Substitutions in a minibinder against a DUF3850 protein

The target is a DUF3850 domain-containing protein from Hyphomicrobiales.

Target sequence: MQTHKLKTIDRYWDAVANGTKTFEVRLNDRAFQTGDILELVKINDKGFYVSDPKGSSFSTCIIRKRITYLLQGGQFGIEPRYCVLGLGEVEENTNGN

Starting binder sequence: SEAVRKLLALVKEIKAAPASEHEGLLAQARTLVANDFEDPDEKAFYRKMINDIAHVLKNGSPGERAANFQEAIELLKLALQDPSDSDALNQ

Here is the predicted structure of the unmutated complex.
Amino acid sequence: MQTHKLKTIDRYWDAVANGTKTFEVRLNDRAFQTGDILELVKINDKGFYVSDPKGSSFSTCIIRKRITYLLQGGQFGIEPRYCVLGLGEVEENTNGN
Amino acid sequence: SEAVRKLLALVKEIKAAPASEHEGLLAQARTLVANDFEDPDEKAFYRKMINDIAHVLKNGSPGERAANFQEAIELLKLALQDPSDSDALNQ
């Protein structure tokens, strides 16, 4: 239902992009729900946006993922303020979806 | 940052402007990025943003233009917000 834009440090962004990282651990400050869309925006260690030097568009620094599972904090040793967001593919193609 | 705030205002001005003003306003945006930003990554990113805007203004459909401006404006606004989300990621 909702889309959340989140700044994501480049090494974690790269891991999500290549499929090795299938989750995000985030402060639960915006009512994340399963079915919501995350737009992960690549930043460097200094907090500035990073462009792909070979990419033609600034938007190549943005990955879209769907929250497929939500684990609330306050359990399993996870601080109550945090949550774990399981990531899946977004239904592609706004023309068909 | 004051530079990001200025760029956001200028991008909004470009969005609202008639086609006759686009070249002049885009030139102002390029100068702003060149002069008021210092980090090389940040400069490169915003230079691409301005180039994409220029491209969609010349070649894009109305829908493509709207989508590009929306994304650019949302990213500029996000850049001005508190970095609390970045602080929450401890991987």

Every structure and outcome described here is a computed prediction, and no binding has been measured.

Variant 1 makes Glu71→Thr + Asp85→Glu in the starting binder. Glu71, on helix 4, forms a salt bridge with target Lys5 and rests on Phe58 and Ile62, close to negatively charged Glu39. Asp85, in the binder's tail, pairs with target Arg30, hydrogen-bonds through its backbone to Arg26 and lies near Asp29. The variant ranks higher and becomes the working design. Thr71 touches only Phe58, and Glu85 loses the arginine contacts while staying near Asp29. Relief of repulsion from Glu39 may help, but the contacts do not clearly explain the gain.

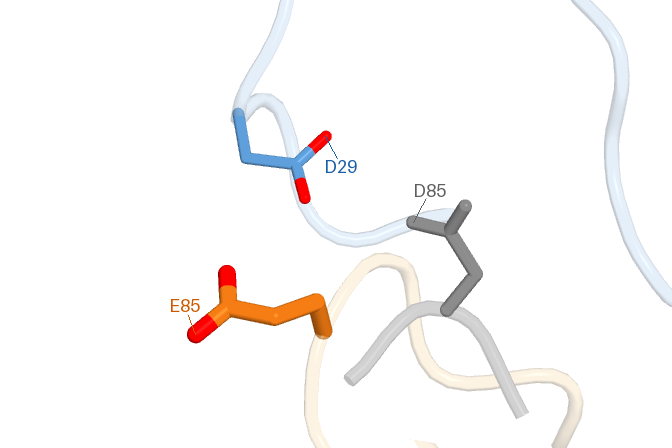
Asp85→Glu near target Asp29, with the old binder laid onto the new pose, the old side chain gray, the new one orange and the target blue. Dashes in these pictures mark polar contacts in a single prediction; the description keeps to bonds found in a majority of the models.

Variant 2 carries Lys48→Asn + Asp52→Glu on helix 3. Both original residues lie against target Ser57 and Phe58, with Lys48 hydrogen-bonded to the backbone of Gly55 and Asp52 to that of Phe58. Predicted affinity falls. Glu52 preserves the aspartate's contacts, whereas Asn48 exchanges the lysine's for a hydrogen bond to target Ser51. Asparagine is probably too short to follow this target loop.

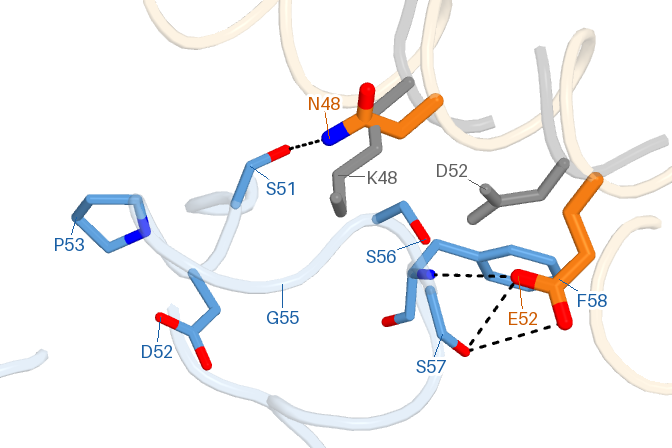
Lys48→Asn + Asp52→Glu beside target Ser51, Gly55, Ser57 and Phe58.

Variant 3 combines Asp52→Glu + Asn90→Leu. Binder Asp52 bonds to the backbone of target Phe58, while Asn90, in the tail, only grazes Tyr12, Lys21, Val25 and Arg26. This pair comes out far behind in the prediction. Leu90 settles against target Tyr12, Lys21 and Phe23, but the binder shifts, losing the backbone bond at position 52 and the salt bridge from Asp39 to target Lys46. A hydrophobic tail may favor a placement that suits the helices poorly.

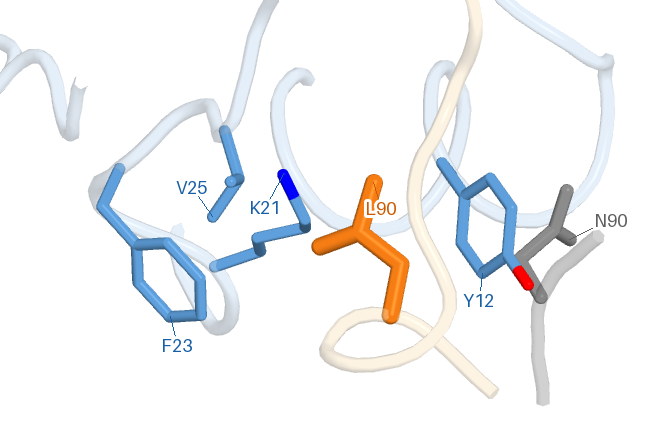
Asn90→Leu among target Tyr12, Lys21, Phe23 and Val25, with the old binder laid onto the new pose.

Variant 4 introduces Glu42→Asn + Leu75→Val. Glu42 leans on target Phe48, and Leu75 reaches from helix 4 into a hydrophobic patch of target Val41, Tyr49, Phe58 and Ile62. The variant is inferior by the score. Asn42 still meets Phe48, but Val75 retains only Tyr49. Valine, one carbon smaller and branched nearer the backbone, likely leaves the patch underfilled.

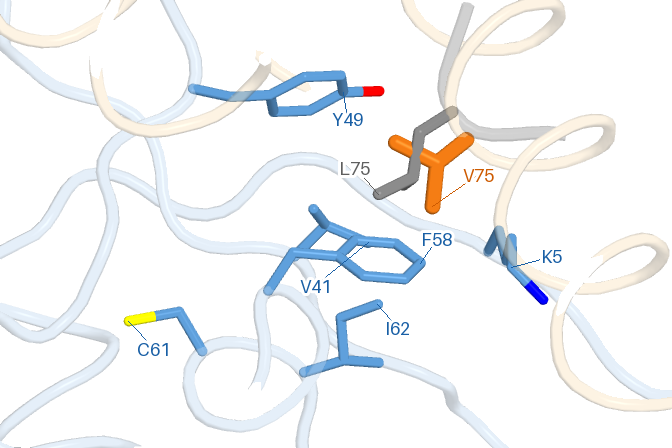
Leu75→Val facing target Val41, Tyr49, Phe58 and Ile62.

In variant 5, Lys48→Ile + Leu75→Ala replaces the lysine bonded to target Gly55 and the leucine in the hydrophobic patch. It ranks far lower, and the binder cannot be placed reliably. Isoleucine offers no side-chain hydrogen bond and alanine buries little surface, so both helices plausibly lose their footing.

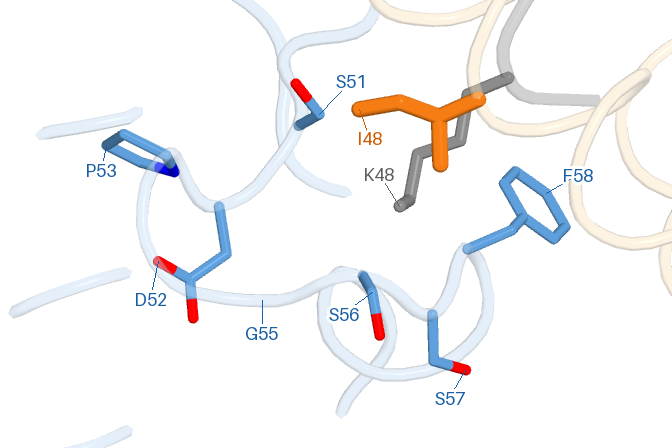
Lys48→Ile with the target segment that includes Ser51, Gly55 and Phe58.

Variant 6 is Glu42→Arg + Asn68→Gly. Glu42 contacts target Phe48, and Asn68, on helix 4, just brushes Phe58. Predicted affinity falls sharply. The new residues make much the same contacts, which leaves the result unexplained. Glycine may destabilize the helix, or the reversed charge at position 42 may be unfavorable.

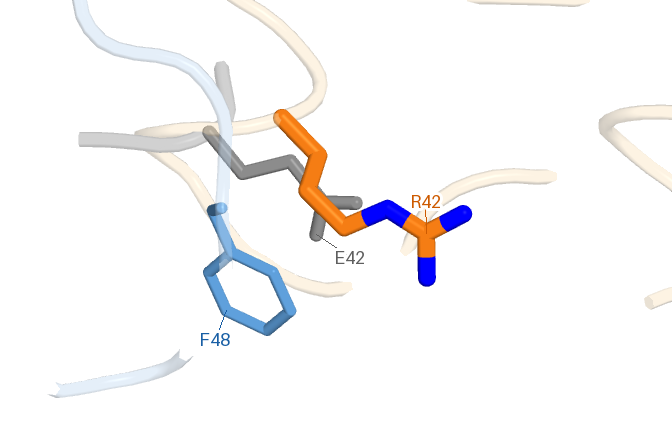
Glu42→Arg next to target Phe48.

Variant 7 pairs Lys48→Asp + Asn90→Leu, changing the lysine that lies along target Gly55, Ser57 and Phe58 and a lightly engaged tail residue. It ranks lower than the working design. Asp48 bonds to target Ser51, and Leu90 rests on Arg26. As with asparagine, the short side chain at position 48 gives up the lysine's contacts, a likely contributor to the loss.

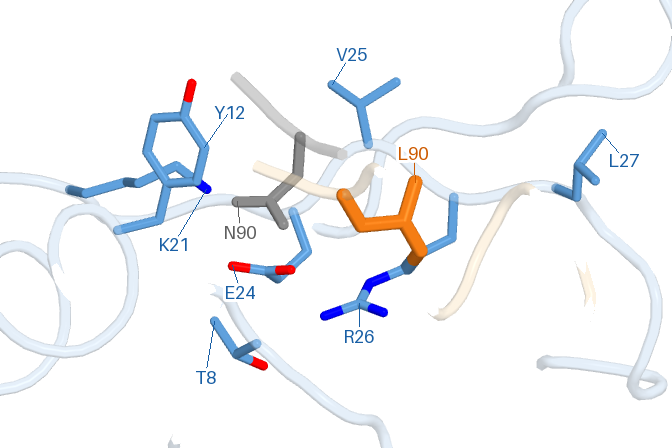
Asn90→Leu near target Tyr12, Lys21, Val25 and Arg26.

Variant 8 contains Tyr46→Leu + Leu78→Arg. Tyr46 makes only glancing contact with target Tyr49, while Leu78 lies against Lys5, Lys7, Val41 and Tyr49 and bonds to Lys7 through its backbone. The variant is far inferior by the score, and no dependable complex emerges. Arginine would put positive charge beside the target's lysines, although removing Tyr46 could also disturb the binder's own fold.

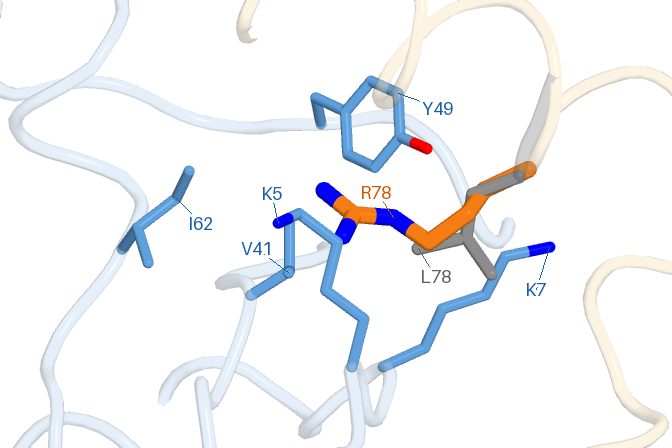
Leu78→Arg laid onto the earlier design's pose, beside target Lys5, Lys7, Val41 and Tyr49.

Variant 9 makes Met49→Arg + Ala79→Gly. Met49 touches target Phe58, and Ala79 sits against Tyr49 with a hydrogen bond from its own backbone. The pair comes out far behind in the prediction, with the binder's position uncertain. Either a charge against the hydrophobic patch or a flexible glycine in helix 4 could be responsible.

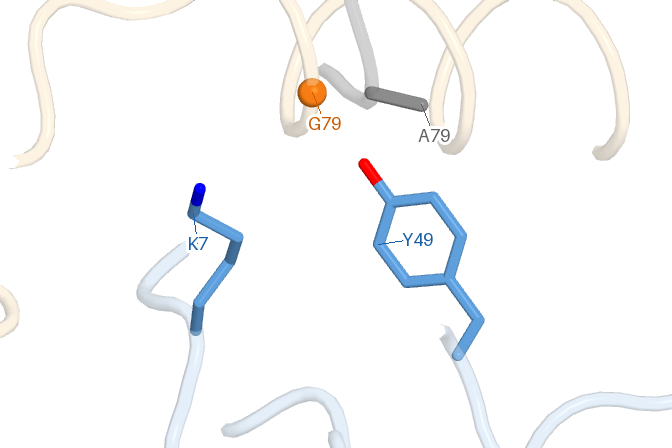
Ala79→Gly with target Lys7 and Tyr49.

Variant 10, Met49→Phe + Leu78→Val, alters the methionine on target Phe58 and the leucine spanning Lys5, Lys7, Val41 and Tyr49. Predicted affinity falls steeply. Phe49 still meets Phe58, but neighboring binder Phe45 no longer does, and Val78 loses Val41, Tyr49 and the bond to Lys7. Hydrophobic character alone seems insufficient: the added ring may crowd its neighbor while valine falls short.

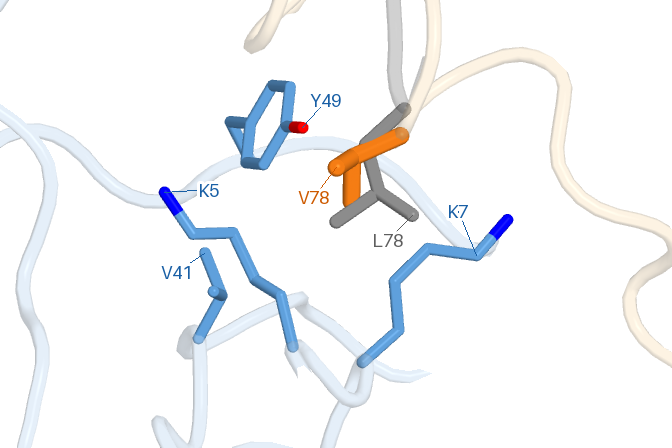
Leu78→Val facing target Lys5, Lys7, Val41 and Tyr49.

Variant 11 applies Asp52→Glu + Ser86→Ala to the working design, still variant 1. Binder Asp52 touches target Ser57 and bonds to the Phe58 backbone, while Ser86 skims Arg26 and Arg30. Predicted affinity rises, and both substitutions join the working design. Glu52 keeps the backbone bond and adds one to Ser57, and binder Lys48 gains bonds to target Ser51 and the backbone of target Asp52. Ala86 hardly reaches Asp29. The longer acid may cooperate with Lys48 to hold the loop, but it also appears in variants 2 and 3, so any benefit depends on context, and Ala86 may share the credit.

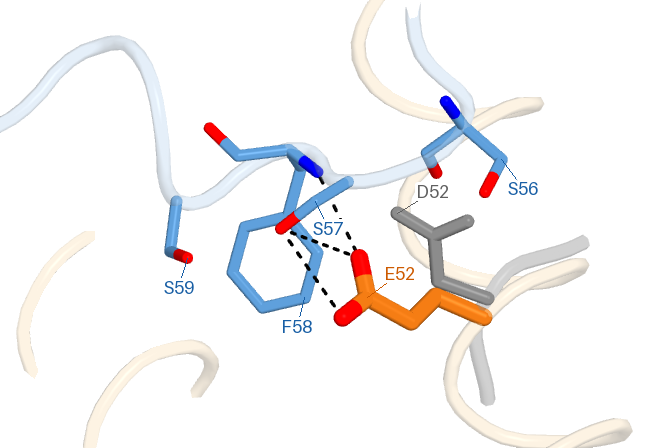
Asp52→Glu beside target Ser56, Ser57, Phe58 and Ser59.

Variant 12 carries Glu85→Asp + Asp87→Ala. In the new working design, Glu85 forms a salt bridge with target Arg81 and Asp87 lies against Lys7. The variant ranks far lower. Neither new residue holds a lasting contact, and the binder moves, breaking the bridge from Asp39 to target Lys46. The tail's acids may help set the orientation of the whole binder.

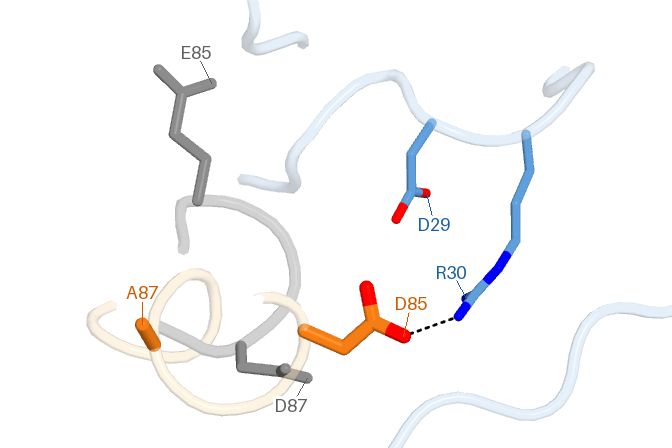
Glu85→Asp + Asp87→Ala near target Asp29 and Arg30, with the old binder laid onto the new pose.

Variant 13, Glu85→Asp + Ala86→Ser, restores two starting residues where Glu85 pairs with target Arg81 and Ala86 grazes Asp29. It is far inferior by the score and yields no trustworthy placement. Because Ser86 is tolerated in variant 1 and Asp85 recurs from variant 12, suspicion falls on the shorter acid, which may not reach Arg81.

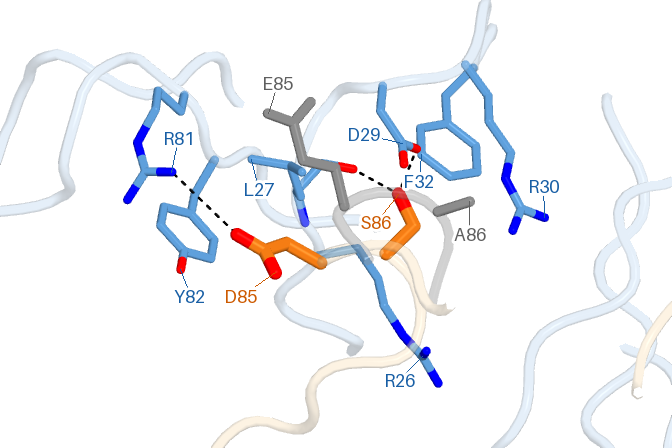
Glu85→Asp + Ala86→Ser with target Arg26, Asp29, Arg30 and Arg81.

Variant 14 introduces Glu52→Tyr + Ala86→Leu. Glu52 hydrogen-bonds to target Ser57 and the Phe58 backbone, and Ala86 sits at the fringe near Asp29. Predicted affinity falls by a wide margin. Tyr52 touches Ser57 and Phe58 but bonds to neither, Lys48 loses target Ser51, and Leu86 finds no consistent partner. A carboxylate probably suits this site because Phe58 begins a short helix, where backbone amides are free to donate hydrogen bonds.

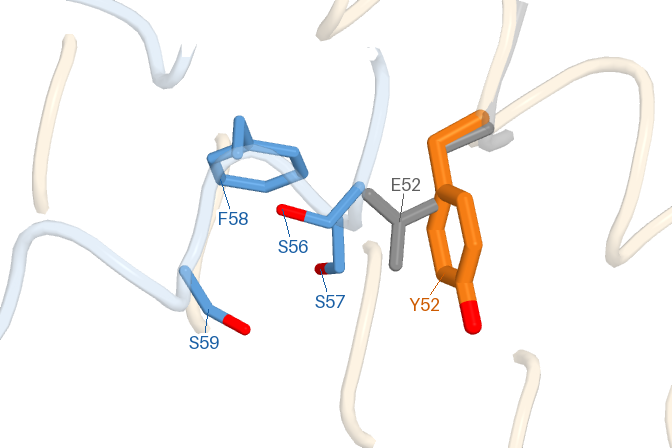
Glu52→Tyr against target Ser56, Ser57, Phe58 and Ser59.

In variant 15, Ala79→Tyr + Ala86→Met enlarges the alanine on target Tyr49 and the one near Asp29. The result ranks far lower. Tyr79 keeps the alanine's contacts, but binder Leu78 loses Tyr49, Leu75 loses Cys61, and Met86 engages nothing steadily. The bulky ring may wedge helix 4 away from the target.

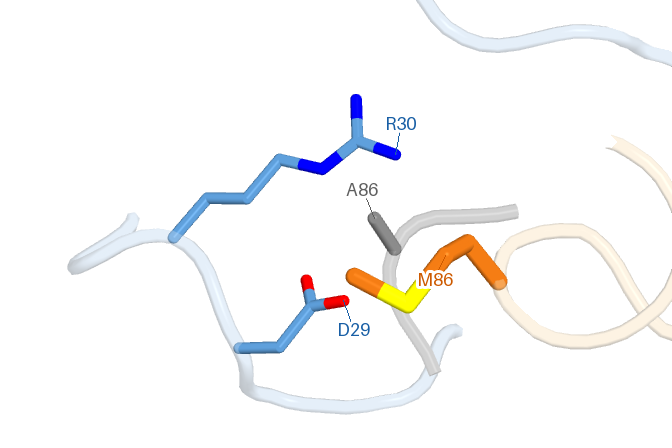
Ala86→Met near target Asp29 and Arg30.

Variant 16 combines Ala86→Asn + Leu89→Asp. Ala86 scarcely meets target Asp29, and Leu89 has no regular partner. The variant comes out behind in the prediction, even though Asn86 forms hydrogen bonds with target Arg26, Leu27 and Asp29. Asp89 remains unengaged, binder Asp41 trades its salt bridge with Lys46 for a bond to Asn44, and Leu75 and Leu78 lose Cys61 and Val41 respectively. New polar contacts in the tail apparently do not repay the losses along the helices.

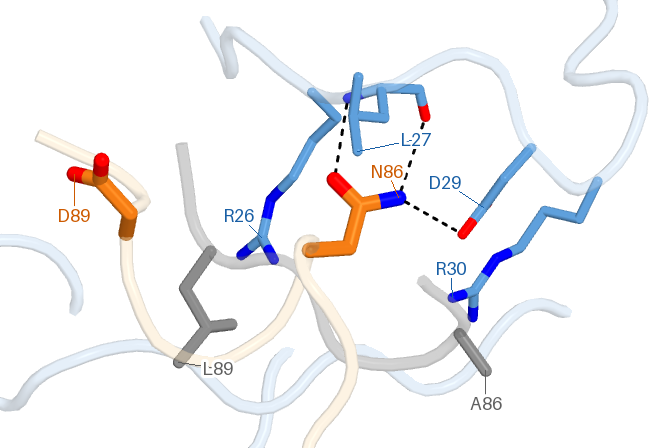
Ala86→Asn + Leu89→Asp by target Arg26, Leu27, Asp29 and Arg30, with the old binder laid onto the new pose.

Variant 17 is Lys48→Arg + Leu75→Val. Lys48 bonds to target Ser51 and the backbones of target Asp52 and Gly55, while Leu75 fills the hydrophobic patch. Predicted affinity falls greatly, and the binding arrangement is unresolved. Valine already appears undersized in variant 4, and arginine's broad, flat end may fit the loop less well than lysine's compact amine.

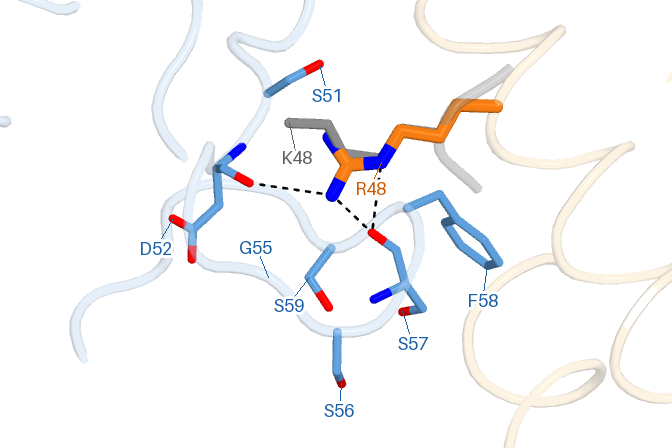
Lys48→Arg with target Ser51, Asp52, Gly55 and Phe58.

Variant 18 makes Asp39→Glu + Leu89→Ile. Asp39, in the loop before helix 3, pairs with target Lys46 and touches Phe48, whereas Leu89 lacks a stable contact. The variant is far inferior by the score. Binder Glu39 keeps the aspartate's contacts and Ile89 reaches target Tyr82, but Asp41 loses Lys46 and Leu75 loses Cys61. The longer acid may displace Asp41, though such modest changes hardly explain so large a drop.

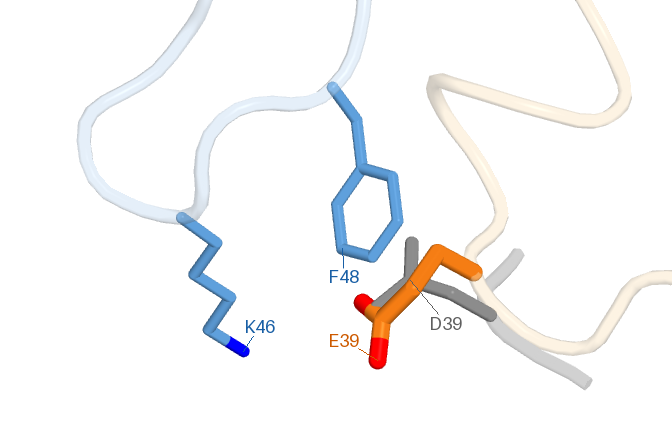
Asp39→Glu beside target Lys46 and Phe48.

The best design overall is variant 11, which carries Asp52→Glu + Glu71→Thr + Asp85→Glu + Ser86→Ala. It ranks far higher than the starting binder, and its interface is predicted with confidence.

Final binder sequence: SEAVRKLLALVKEIKAAPASEHEGLLAQARTLVANDFEDPDEKAFYRKMINEIAHVLKNGSPGERAANFQTAIELLKLALQDPSEADALNQ

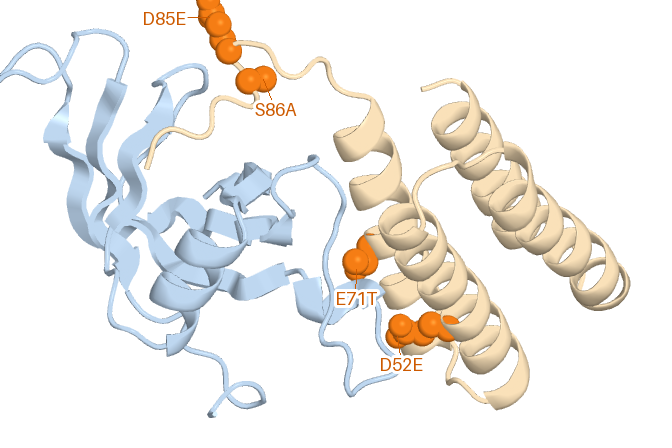
The final complex, with the target pale blue, the binder pale orange and the side chains that differ from the start as orange spheres.

The predictions favor a binder that covers target Tyr49, Phe58 and their neighbors with closely fitted hydrophobic side chains: Phe45 and Met49 on helix 3, and Leu75, Leu78 and a small Ala79 on helix 4. Around this center, they favor lysine at position 48 and a carboxylate at 52 to hydrogen-bond with the target from Ser51 to Phe58, and a neutral threonine at 71. Binder acids meet the target's positive charges, with Asp39 and Asp41 at Lys46, Glu74 at Lys5 and Glu85 at Arg81.

Because the substitutions come in pairs, each single-position preference is an inference. With that caution, the predictions argue against shortening Lys48, Leu75, Leu78 or Glu85, putting arginine against the hydrophobic patch, placing glycine in helix 4, or adding aromatic bulk at 49, 52 or 79. They also favor keeping the helices' contacts intact over gaining new ones in the tail.